Biochemist: This mostly helical site on a MobQ family relaxase from Lactococcus mixes greasy side chains with acids and amides. How does a nanobody cover the greasy parts without leaving the polar groups cut off from water and unpaired?

The target sequence is: MAIYHFEAKVISRGKGQSAIASASYRSGEKLYSERYNKFNFYGRSVAPKTFILKPSNAPDWTLDRQKLWNEVEKIEKSKNARLARDFILALPSELNEEELLLNYCQENFVNHGMVADIAIHRDHEENPHAHIMTTNRPFKENGEWGTRQWKVYFRDEQGNKIYDKKKKTYECSTQKTTDWDSKERLKQWRENWADIVIIEHHFL

The starting nanobody is: QLQLVESGGGLVQAGGSMRLSCAASGTISINLVGWHRQAPGKQRELVAKIGILLTKYDDSVKGRFTISRDNTKNTVYLQMNSLKVEDTAVYYCAAAPPRSIEIAYWGQGTQVTVSS

Predicted starting complex, target first:
Amino acid sequence: MAIYHFEAKVISRGKGQSAIASASYRSGEKLYSERYNKFNFYGRSVAPKTFILKPSNAPDWTLDRQKLWNEVEKIEKSKNARLARDFILALPSELNEEELLLNYCQENFVNHGMVADIAIHRDHEENPHAHIMTTNRPFKENGEWGTRQWKVYFRDEQGNKIYDKKKKTYECSTQKTTDWDSKERLKQWRENWADIVIIEHHFL
Amino acid sequence: QLQLVESGGGLVQAGGSMRLSCAASGTISINLVGWHRQAPGKQRELVAKIGILLTKYDDSVKGRFTISRDNTKNTVYLQMNSLKVEDTAVYYCAAAPPRSIEIAYWGQGTQVTVSS
């Protein structure tokens, strides 16, 4: 019977984390932090195998791990910024787990506008795992950073904005640009990984 | 409910080729999908199935037929080469629901006729 593990966490500056340190730890690569003016390095007994996948509208510099996460640190200005999501997946060693993992990341993250920084850890041959760090902010079609949210103005039946005389502004609400923080999305990501493992196991 | 619509069937000479398509009404990227066929007077039989990456074929079609999928179009294909008169049948697209290997959705079928 296949066993799967799926865990999702937020990498948060407010918890003392950094995107560069997190990427360095997971990749085993020495990375320079522009925000903190220092190198980060975490040696591992087995070098992780790594990949970066990007959507077509993300610029090519996002394929450079150090550049990617330094640019994330720059655009996310808050002292409590949510810098990335980190996913931990147990890999089914009896399958072609690398190809399955890359397919999963493409379908569930990259096709939805995230850059995915992937590291496969094989320090313990009986329990291989993958870390996936995803960007938390979409890209515009021109390759610039998108927004996390935007204003939606309320409109009357003629299509005109509705003015609020008390506030002296137009009535609006704030909408998130993506659904990436929703409970429904997290459930879908978890279920999709489980489904992939179950289906492919039946072919063995 | 997932709906499946086959296309591409018709009349073909023995030794010829034909490609069947199955359009799904929704996402099938995480579904077990396959092709079955039913010849006159016979029971419906599996022809080919595809999981995420792995495929399996009935022995009678190995090396001649290829199943594939395009998840961006929610479409599954059956490329049939070196067709034989014995391949004459109604071909059905089939899918299991997510998290299952049990077929629950069937298309209406498309006729393939191989003439000698």
């Amino acid at each position: 019977m296949a066993i799967y593990h799926f865990e999702a966490k937020v990498i948060s500056r407010g918890k003392g984390q950094s995107a560069i340190a997190s990427a360095s730890y997971r990749s085993g690569e020495k990375l320079y932090s522009e925000r903190y003016n220092k190198f980060n390095f975490y040696g591992r007994s087995v070098a992780p195998k790594t990949f970066i996948l990007k959507p077509s509208n993300a610029p090519d510099w996002t394929l450079d791990r150090q550049k990617l996460w330094n640019e994330v640190e720059k655009i996310e200005k808050s002292k409590n910024a949510r810098l990335a999501r980190d996913f931990i997946l147990a890999l089914p060693s009896e399958l072609n787990e690398e190809e399955l993992l890359l397919n999963y990341c493409q379908e569930n993250f990259v096709n939805h506008g995230m850059v995915a920084d992937i590291a496969i850890h094989r320090d313990h041959e009986e329990n291989p795992h993958a870390h996936i760090m995803t960007t938390n902010r979409p890209f515009k079609e021109n390759g610039e950073w998108g927004t996390r949210q935007w204003k939606v103005y309320f409109r009357d039946e003629q299509g005109n904005k509705i003015y609020d005389k008390k506030k002296k502004t137009y009535e609006c609400s704030t909408q998130k640009t993506t659904d990436w923080d929703s409970k429904e999305r997290l459930k879908q990501w978890r279920e999709n990984w489980a489904d992939i493992v179950i289906i492919e196991h039946h072919f063995l | 409910q997932l709906q499946l619509v086959e296309s591409g069937g018709g009349l073909v000479q023995a030794g010829g080729s034909m490609r069947l398509s199955c359009a799904a009404s929704g996402t099938i990227s995480i579904n077990l999908v396959g092709w079955h066929r039913q010849a006159p007077g016979k029971q419906r039989e599996l022809v080919a199935k595809i999981g995420i990456l792995l495929t399996k074929y009935d022995d009678s079609v190995k090396g001649r037929f290829t199943i594939s999928r395009d998840n961006t179009k929610n479409t599954v294909y059956l490329q049939m080469n070196s067709l034989k008169v014995e391949d004459t049948a109604v071909y059905y697209c089939a899918a299991a629901p997510p998290r299952s290997i049990e077929i629950a959705y069937w298309g209406q079928g498309t006729q393939v006729t191989v003439s000698s």

Structural biologist: We can compare swaps to see what suits it. Every structure and outcome here reflects a computed view of the interface, not a lab measurement. Numbering runs sequentially along each chain, with no antibody scheme. The starting design has no reliable predicted pose.

Biochemist: Does Pro98Leu, in CDR3, leave binding unchanged?

Structural biologist: No, predicted binding goes down. Leucine frees the backbone from proline's ring and adds nonpolar surface, but neither version docks convincingly, so there are no contacts to explain the drop. Pro98 stays.

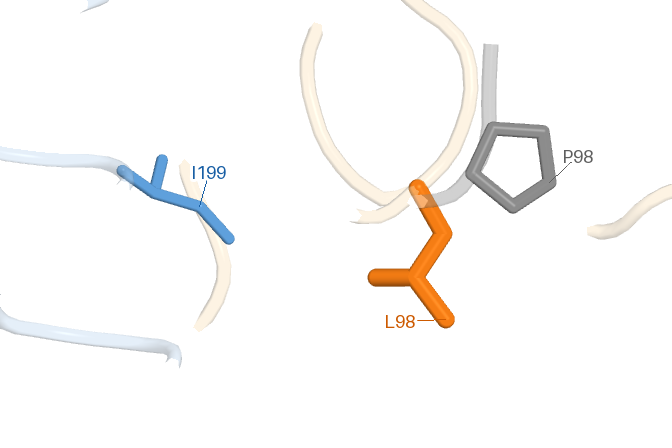
Pro98Leu near target Ile199, with the old binder laid onto the new pose, the old side chain in gray, the new one in orange and the target in blue. Here and below, any dashes link polar atoms that lie close in one sampled model; the text goes by what most predictions agree on, which may be fewer bonds.

Biochemist: Should Gly51Asn, in CDR2, be avoided?

Structural biologist: Yes, binding is expected to drop. The swap puts an amide where there was no side chain, but the pose is uncertain before and after, so the cause is unclear. We keep the starting design.

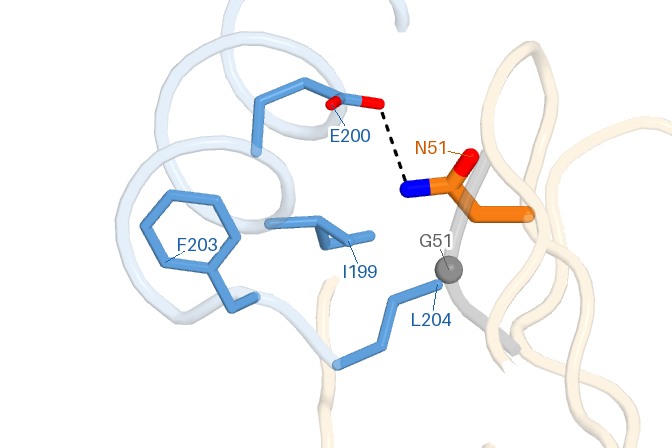
Gly51Asn with target Ile199, Glu200, Phe203 and Leu204.

Biochemist: True or false: relative to the start, Asn31Trp in CDR1 would favor binding.

Structural biologist: False; it is predicted to disfavor binding. A large aromatic ring in place of the small amide still leaves the nanobody without a settled position, and I have no contacts to interpret. Asn31 stays.

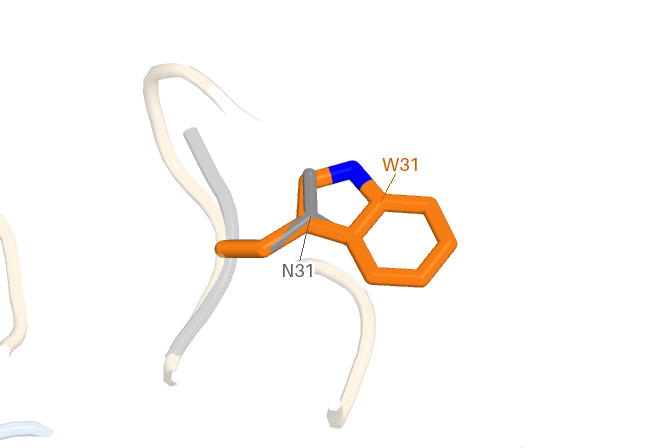
Asn31Trp, with the old binder laid onto the new pose and no target residue close enough to draw.

Biochemist: Does Ile52Tyr, in CDR2, leave binding unchanged?

Structural biologist: No, predicted binding goes up sharply, and a well-defined pose appears. The new tyrosine lies against target Leu100, Asn103, Glu107, Ile196 and Glu200. It hydrogen-bonds to Glu107 and to the target backbone at Asn103 and Tyr104, while its own backbone bonds to Glu200.

Tyrosine probably suits this mixed surface because its ring covers nonpolar atoms while its hydroxyl satisfies polar ones, which isoleucine's side chain cannot do. This variant becomes the best design so far.

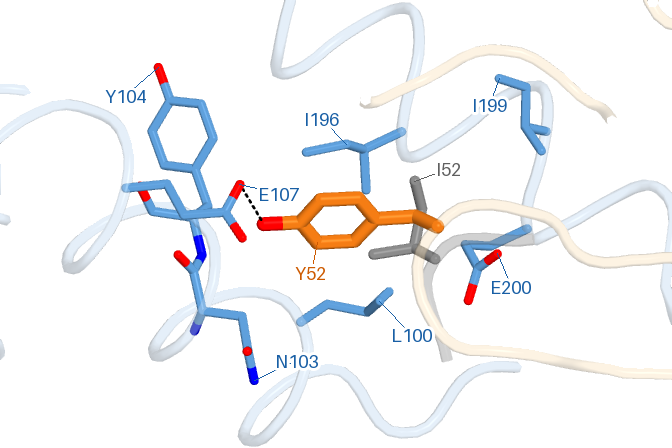
Ile52Tyr among target Leu100, Asn103, Tyr104, Glu107, Ile196, Ile199 and Glu200.

Biochemist: On that background, should Leu32Asn in CDR1 be avoided?

Structural biologist: Yes, modelled binding drops steeply. The binder's Leu32 rests against target His202 and Phe203, and with asparagine there the pose becomes unreliable. Those rings seem to need a hydrocarbon neighbor, and a polar amide is costly to take out of water. Leu32 stays.

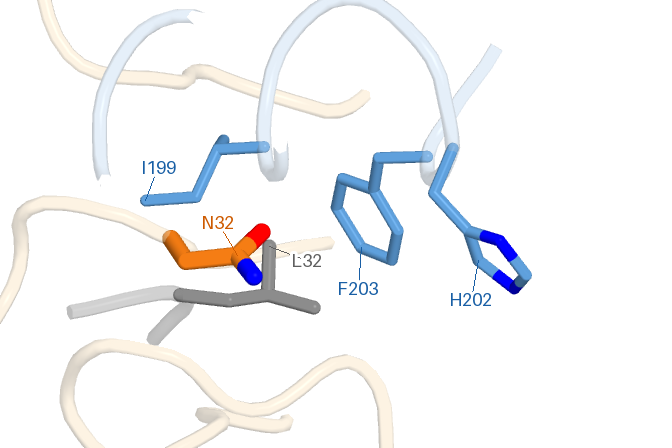
Leu32Asn beside target Ile199, His202 and Phe203.

Biochemist: True or false: relative to the best design so far, Ile103Phe in the binder's CDR3 would favor binding.

Structural biologist: True, in the prediction. Neither the isoleucine nor the phenylalanine touches the target consistently, so contacts don't explain the gain. The ring might help shape the loop, but that is a guess. The swap is carried forward with Tyr52.

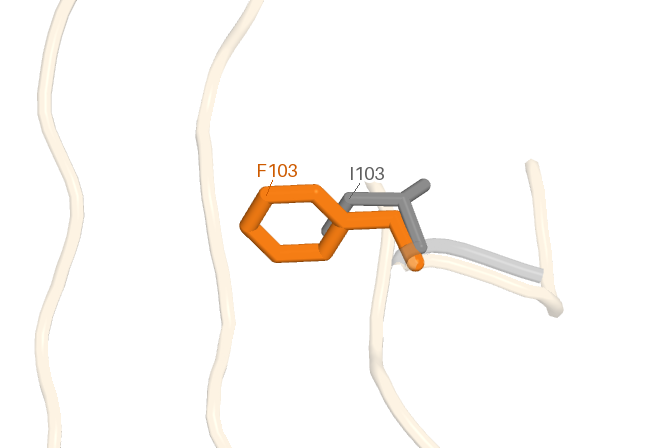
Ile103Phe in the binder, with no target residue near enough to show.

Biochemist: Does Leu53Phe, in CDR2, leave binding unchanged?

Structural biologist: No, computed binding goes down a long way. The binder's Leu53 fits against target Glu99, Leu100 and Asn103, and its backbone hydrogen-bonds to Glu200. With phenylalanine, no dependable pose remains. Both are hydrophobic, so I suspect the larger, rigid ring fits poorly. We keep leucine.

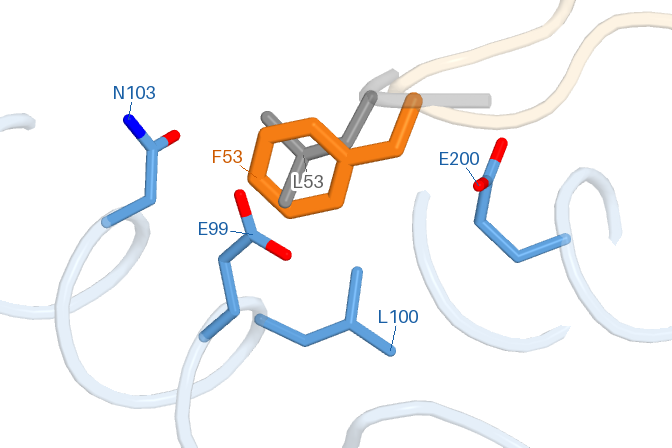
Leu53Phe with target Glu99, Leu100, Asn103 and Glu200.

Biochemist: Should Lys49Phe, also in CDR2, be avoided?

Structural biologist: Yes, predicted binding drops. The binder's Lys49 hydrogen-bonds to target His202 and leans on Phe203. Phenylalanine keeps the contact with Phe203 but loses the hydrogen bond, which plausibly accounts for the cost. Lys49 stays.

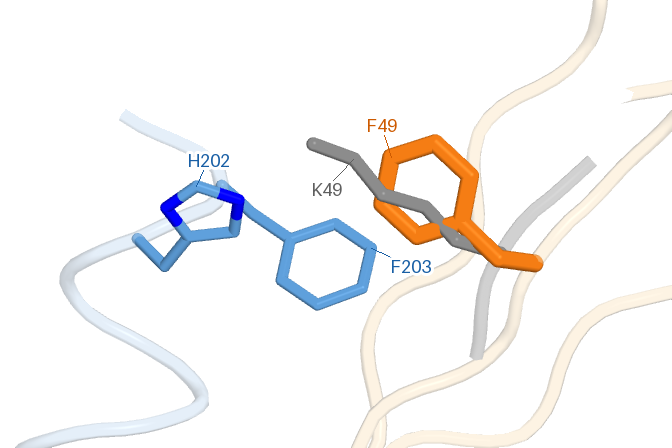
Lys49Phe next to target His202 and Phe203.

Biochemist: True or false: Leu53Val would favor binding over the best design so far.

Structural biologist: False; it is expected to disfavor binding. Valine still meets target Glu99, Leu100 and Asn103 and keeps the backbone bond to Glu200, and the binder's Tyr52 even gains contact with target Tyr104. The contacts alone don't explain the loss, though the shorter side chain may fill the space less well. Leu53 remains.

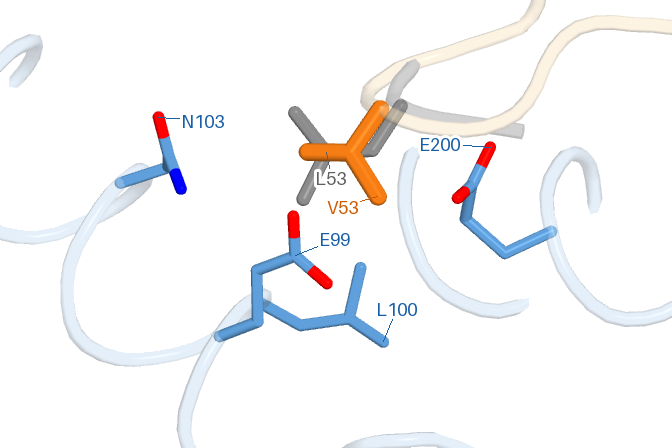
Leu53Val with target Glu99, Leu100, Asn103 and Glu200.

Biochemist: Does Ile50Thr, in CDR2, leave binding unchanged?

Structural biologist: No, predicted binding falls sharply. Either residue only grazes target Phe203, but with threonine the binder's Leu53 loses its contact with target Asn103. That suggests an indirect role, with the larger, nonpolar isoleucine holding CDR2 in position. We keep Ile50.

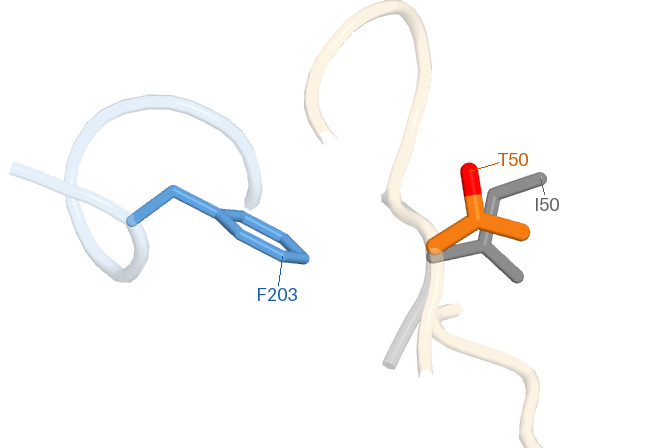
Ile50Thr near target Phe203.

Biochemist: Should Leu53Tyr be avoided?

Structural biologist: Yes, modelled binding drops heavily. Where leucine nestles against target Glu99, Leu100 and Asn103, the tyrosine variant has no trustworthy pose. Both aromatic rings fare much worse than leucine here, and the smaller valine also falls short, so this spot seems to select for leucine's size and shape. Leu53 stays.

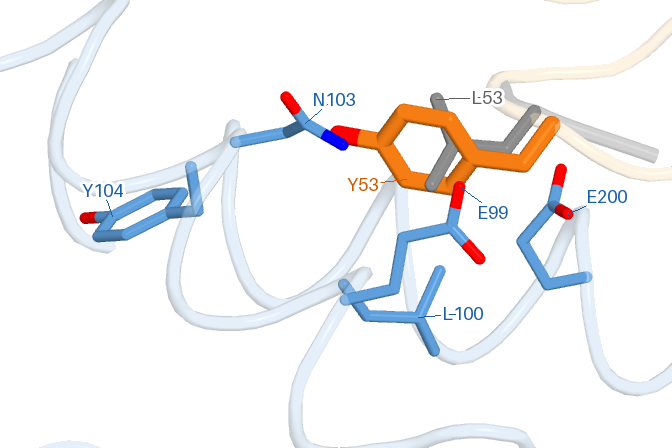
Leu53Tyr with target Glu99, Leu100, Asn103, Tyr104 and Glu200.

Biochemist: True or false: Ser100Trp, in the binder's CDR3, would favor binding over the best design so far.

Structural biologist: False; it is predicted to disfavor binding. The serine just brushes target Ile199, and tryptophan finds no consistent partner on the target. The extra bulk apparently buys nothing, though so faint a contact says little about the loss. Serine stays.

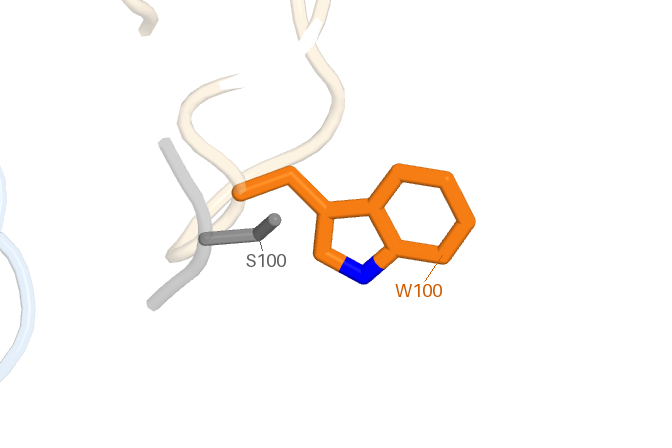
Ser100Trp, with no target residue close enough to draw.

Biochemist: Does Gly51Asn leave binding unchanged now that the binder carries Tyr52 and Phe103?

Structural biologist: No, computed binding goes down steeply. The binder's Gly51 makes only glancing contact with target Ile199, Glu200 and Phe203, yet with asparagine the nanobody no longer docks reliably. There may be no room for a side chain, or the loop may need a backbone shape that glycine adopts most easily. Either would fit the swap losing on both backgrounds. We keep glycine.

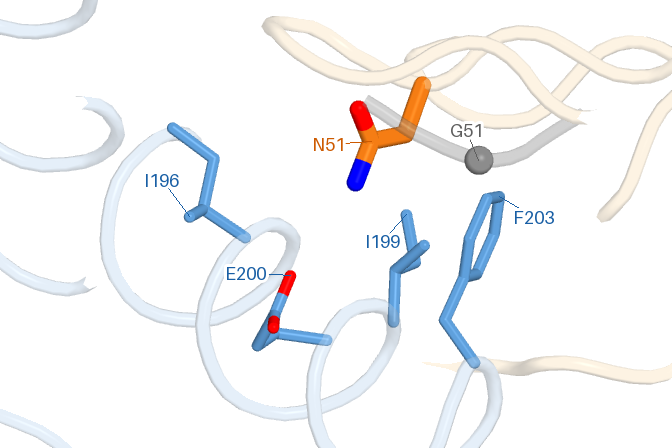
Gly51Asn with target Ile196, Ile199, Glu200 and Phe203.

Biochemist: Should Pro98Arg, in CDR3, be avoided?

Structural biologist: No, it boosts predicted binding. Proline hardly reaches target Asp195, whereas arginine lies against it, forms a salt bridge with it and hydrogen-bonds to target Asn192. In exchange, the binder's Ile30 loses contact with Asp195, and its Arg99 with target Ile198.

The gain probably comes from a long, positively charged side chain reaching an acid and an amide. Leucine offers no such pairing, although that swap is on the starting design, so the comparison is loose. Arg98 joins the best design so far.

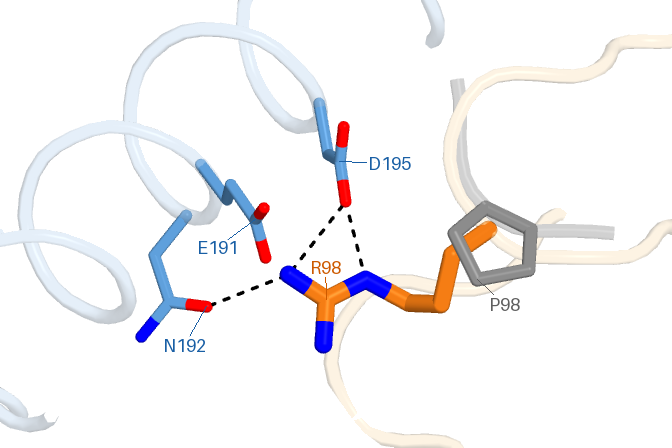
Pro98Arg with target Glu191, Asn192 and Asp195.

Biochemist: True or false: relative to that design, Ile30Arg in CDR1 would favor binding.

Structural biologist: False; it is expected to disfavor binding strongly. The binder's Ile30 sits against target Asn192 and Ile196. Arginine makes a salt bridge with target Glu107, hydrogen-bonds to Asn192 and touches both Asn192 and Asp195. But the contact with Ile196 goes, and the binder's Tyr52 no longer rests on Glu107. My reading is that the new polar bonds cannot repay giving up a hydrophobic contact and disturbing the tyrosine. Ile30 stays.

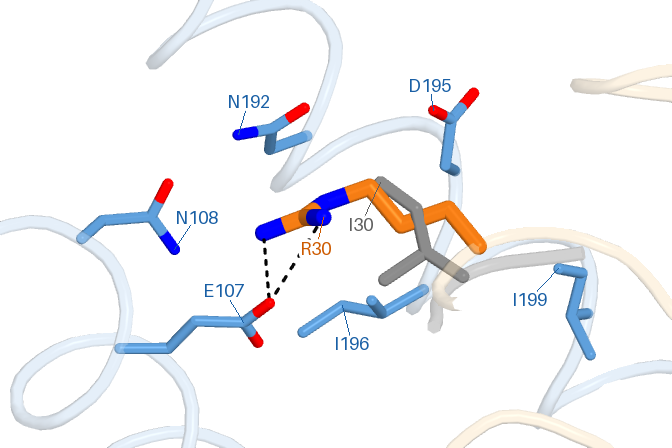
Ile30Arg among target Glu107, Asn108, Asn192, Asp195, Ile196 and Ile199.

Biochemist: Does Lys49Leu leave binding unchanged?

Structural biologist: No, predicted binding goes down sharply. In the best design so far, Lys49 lies along target His202 and Phe203 and hydrogen-bonds to His202. With leucine the pose is uncertain. Since phenylalanine also loses here, nonpolar surface alone seems insufficient, and lysine's reach and amino group probably both matter. We keep Lys49.

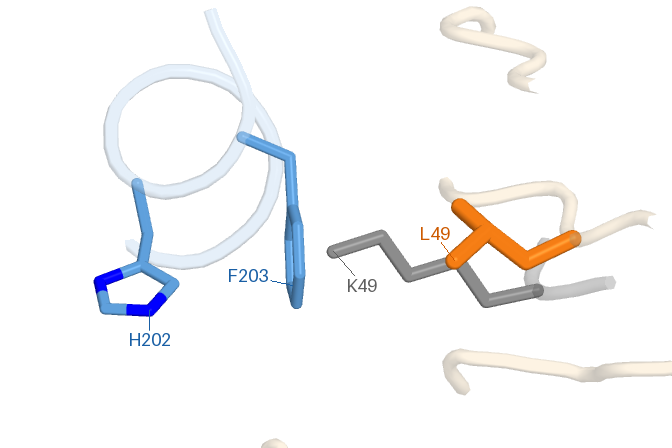
Lys49Leu beside target His202 and Phe203.

Biochemist: Which design comes out best overall?

Structural biologist: The one combining Ile52Tyr, Ile103Phe and Pro98Arg. It is predicted to bind far better than the start, with a confidently modelled interface.

Its sequence is: QLQLVESGGGLVQAGGSMRLSCAASGTISINLVGWHRQAPGKQRELVAKIGYLLTKYDDSVKGRFTISRDNTKNTVYLQMNSLKVEDTAVYYCAAAPRRSIEFAYWGQGTQVTVSS

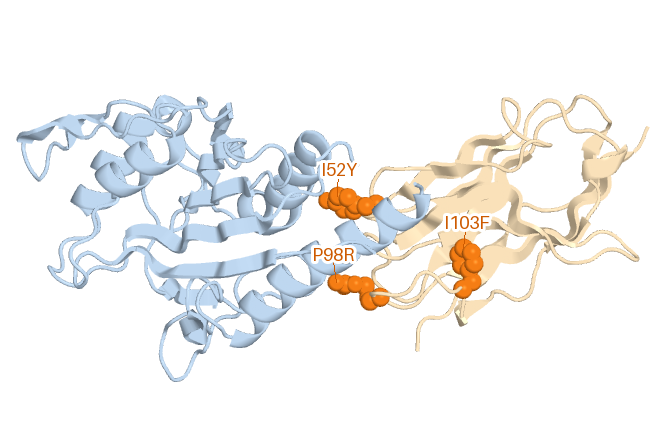
The whole final complex, with the target in pale blue, the binder in pale orange and the side chains from Ile52Tyr, Pro98Arg and Ile103Phe as orange spheres.

Biochemist: So what does this target want from a binder?

Structural biologist: The predictions favor an interface built around CDR2. Tyrosine at 52 supplies a ring and a hydroxyl for the mixed surface around target Leu100, Asn103 and Glu107, with a medium-sized leucine beside it at 53. The backbones of binder residues 52 through 54 hydrogen-bond to target Glu200, while glycine at 51 and isoleucine at 50 appear to support that arrangement.

Around this core, they favor aliphatic side chains in CDR1, with Ile30 on target Ile196 and Leu32 on target Ile199, His202 and Phe203. Positive side chains suit particular spots: the binder's Lys49 bonds to target His202, and its Arg98 and Arg99 pair with target Asp195. Phenylalanine at binder position 103 helps without any steady contact.

They argue against aromatic rings or the shorter valine at 53, asparagine at 51, polar replacements at 30, 32 and 50, nonpolar replacements at 49, and tryptophan at 100 or, on the starting design, at 31. Even a new salt bridge can accompany weaker predicted binding when existing packing is lost with it.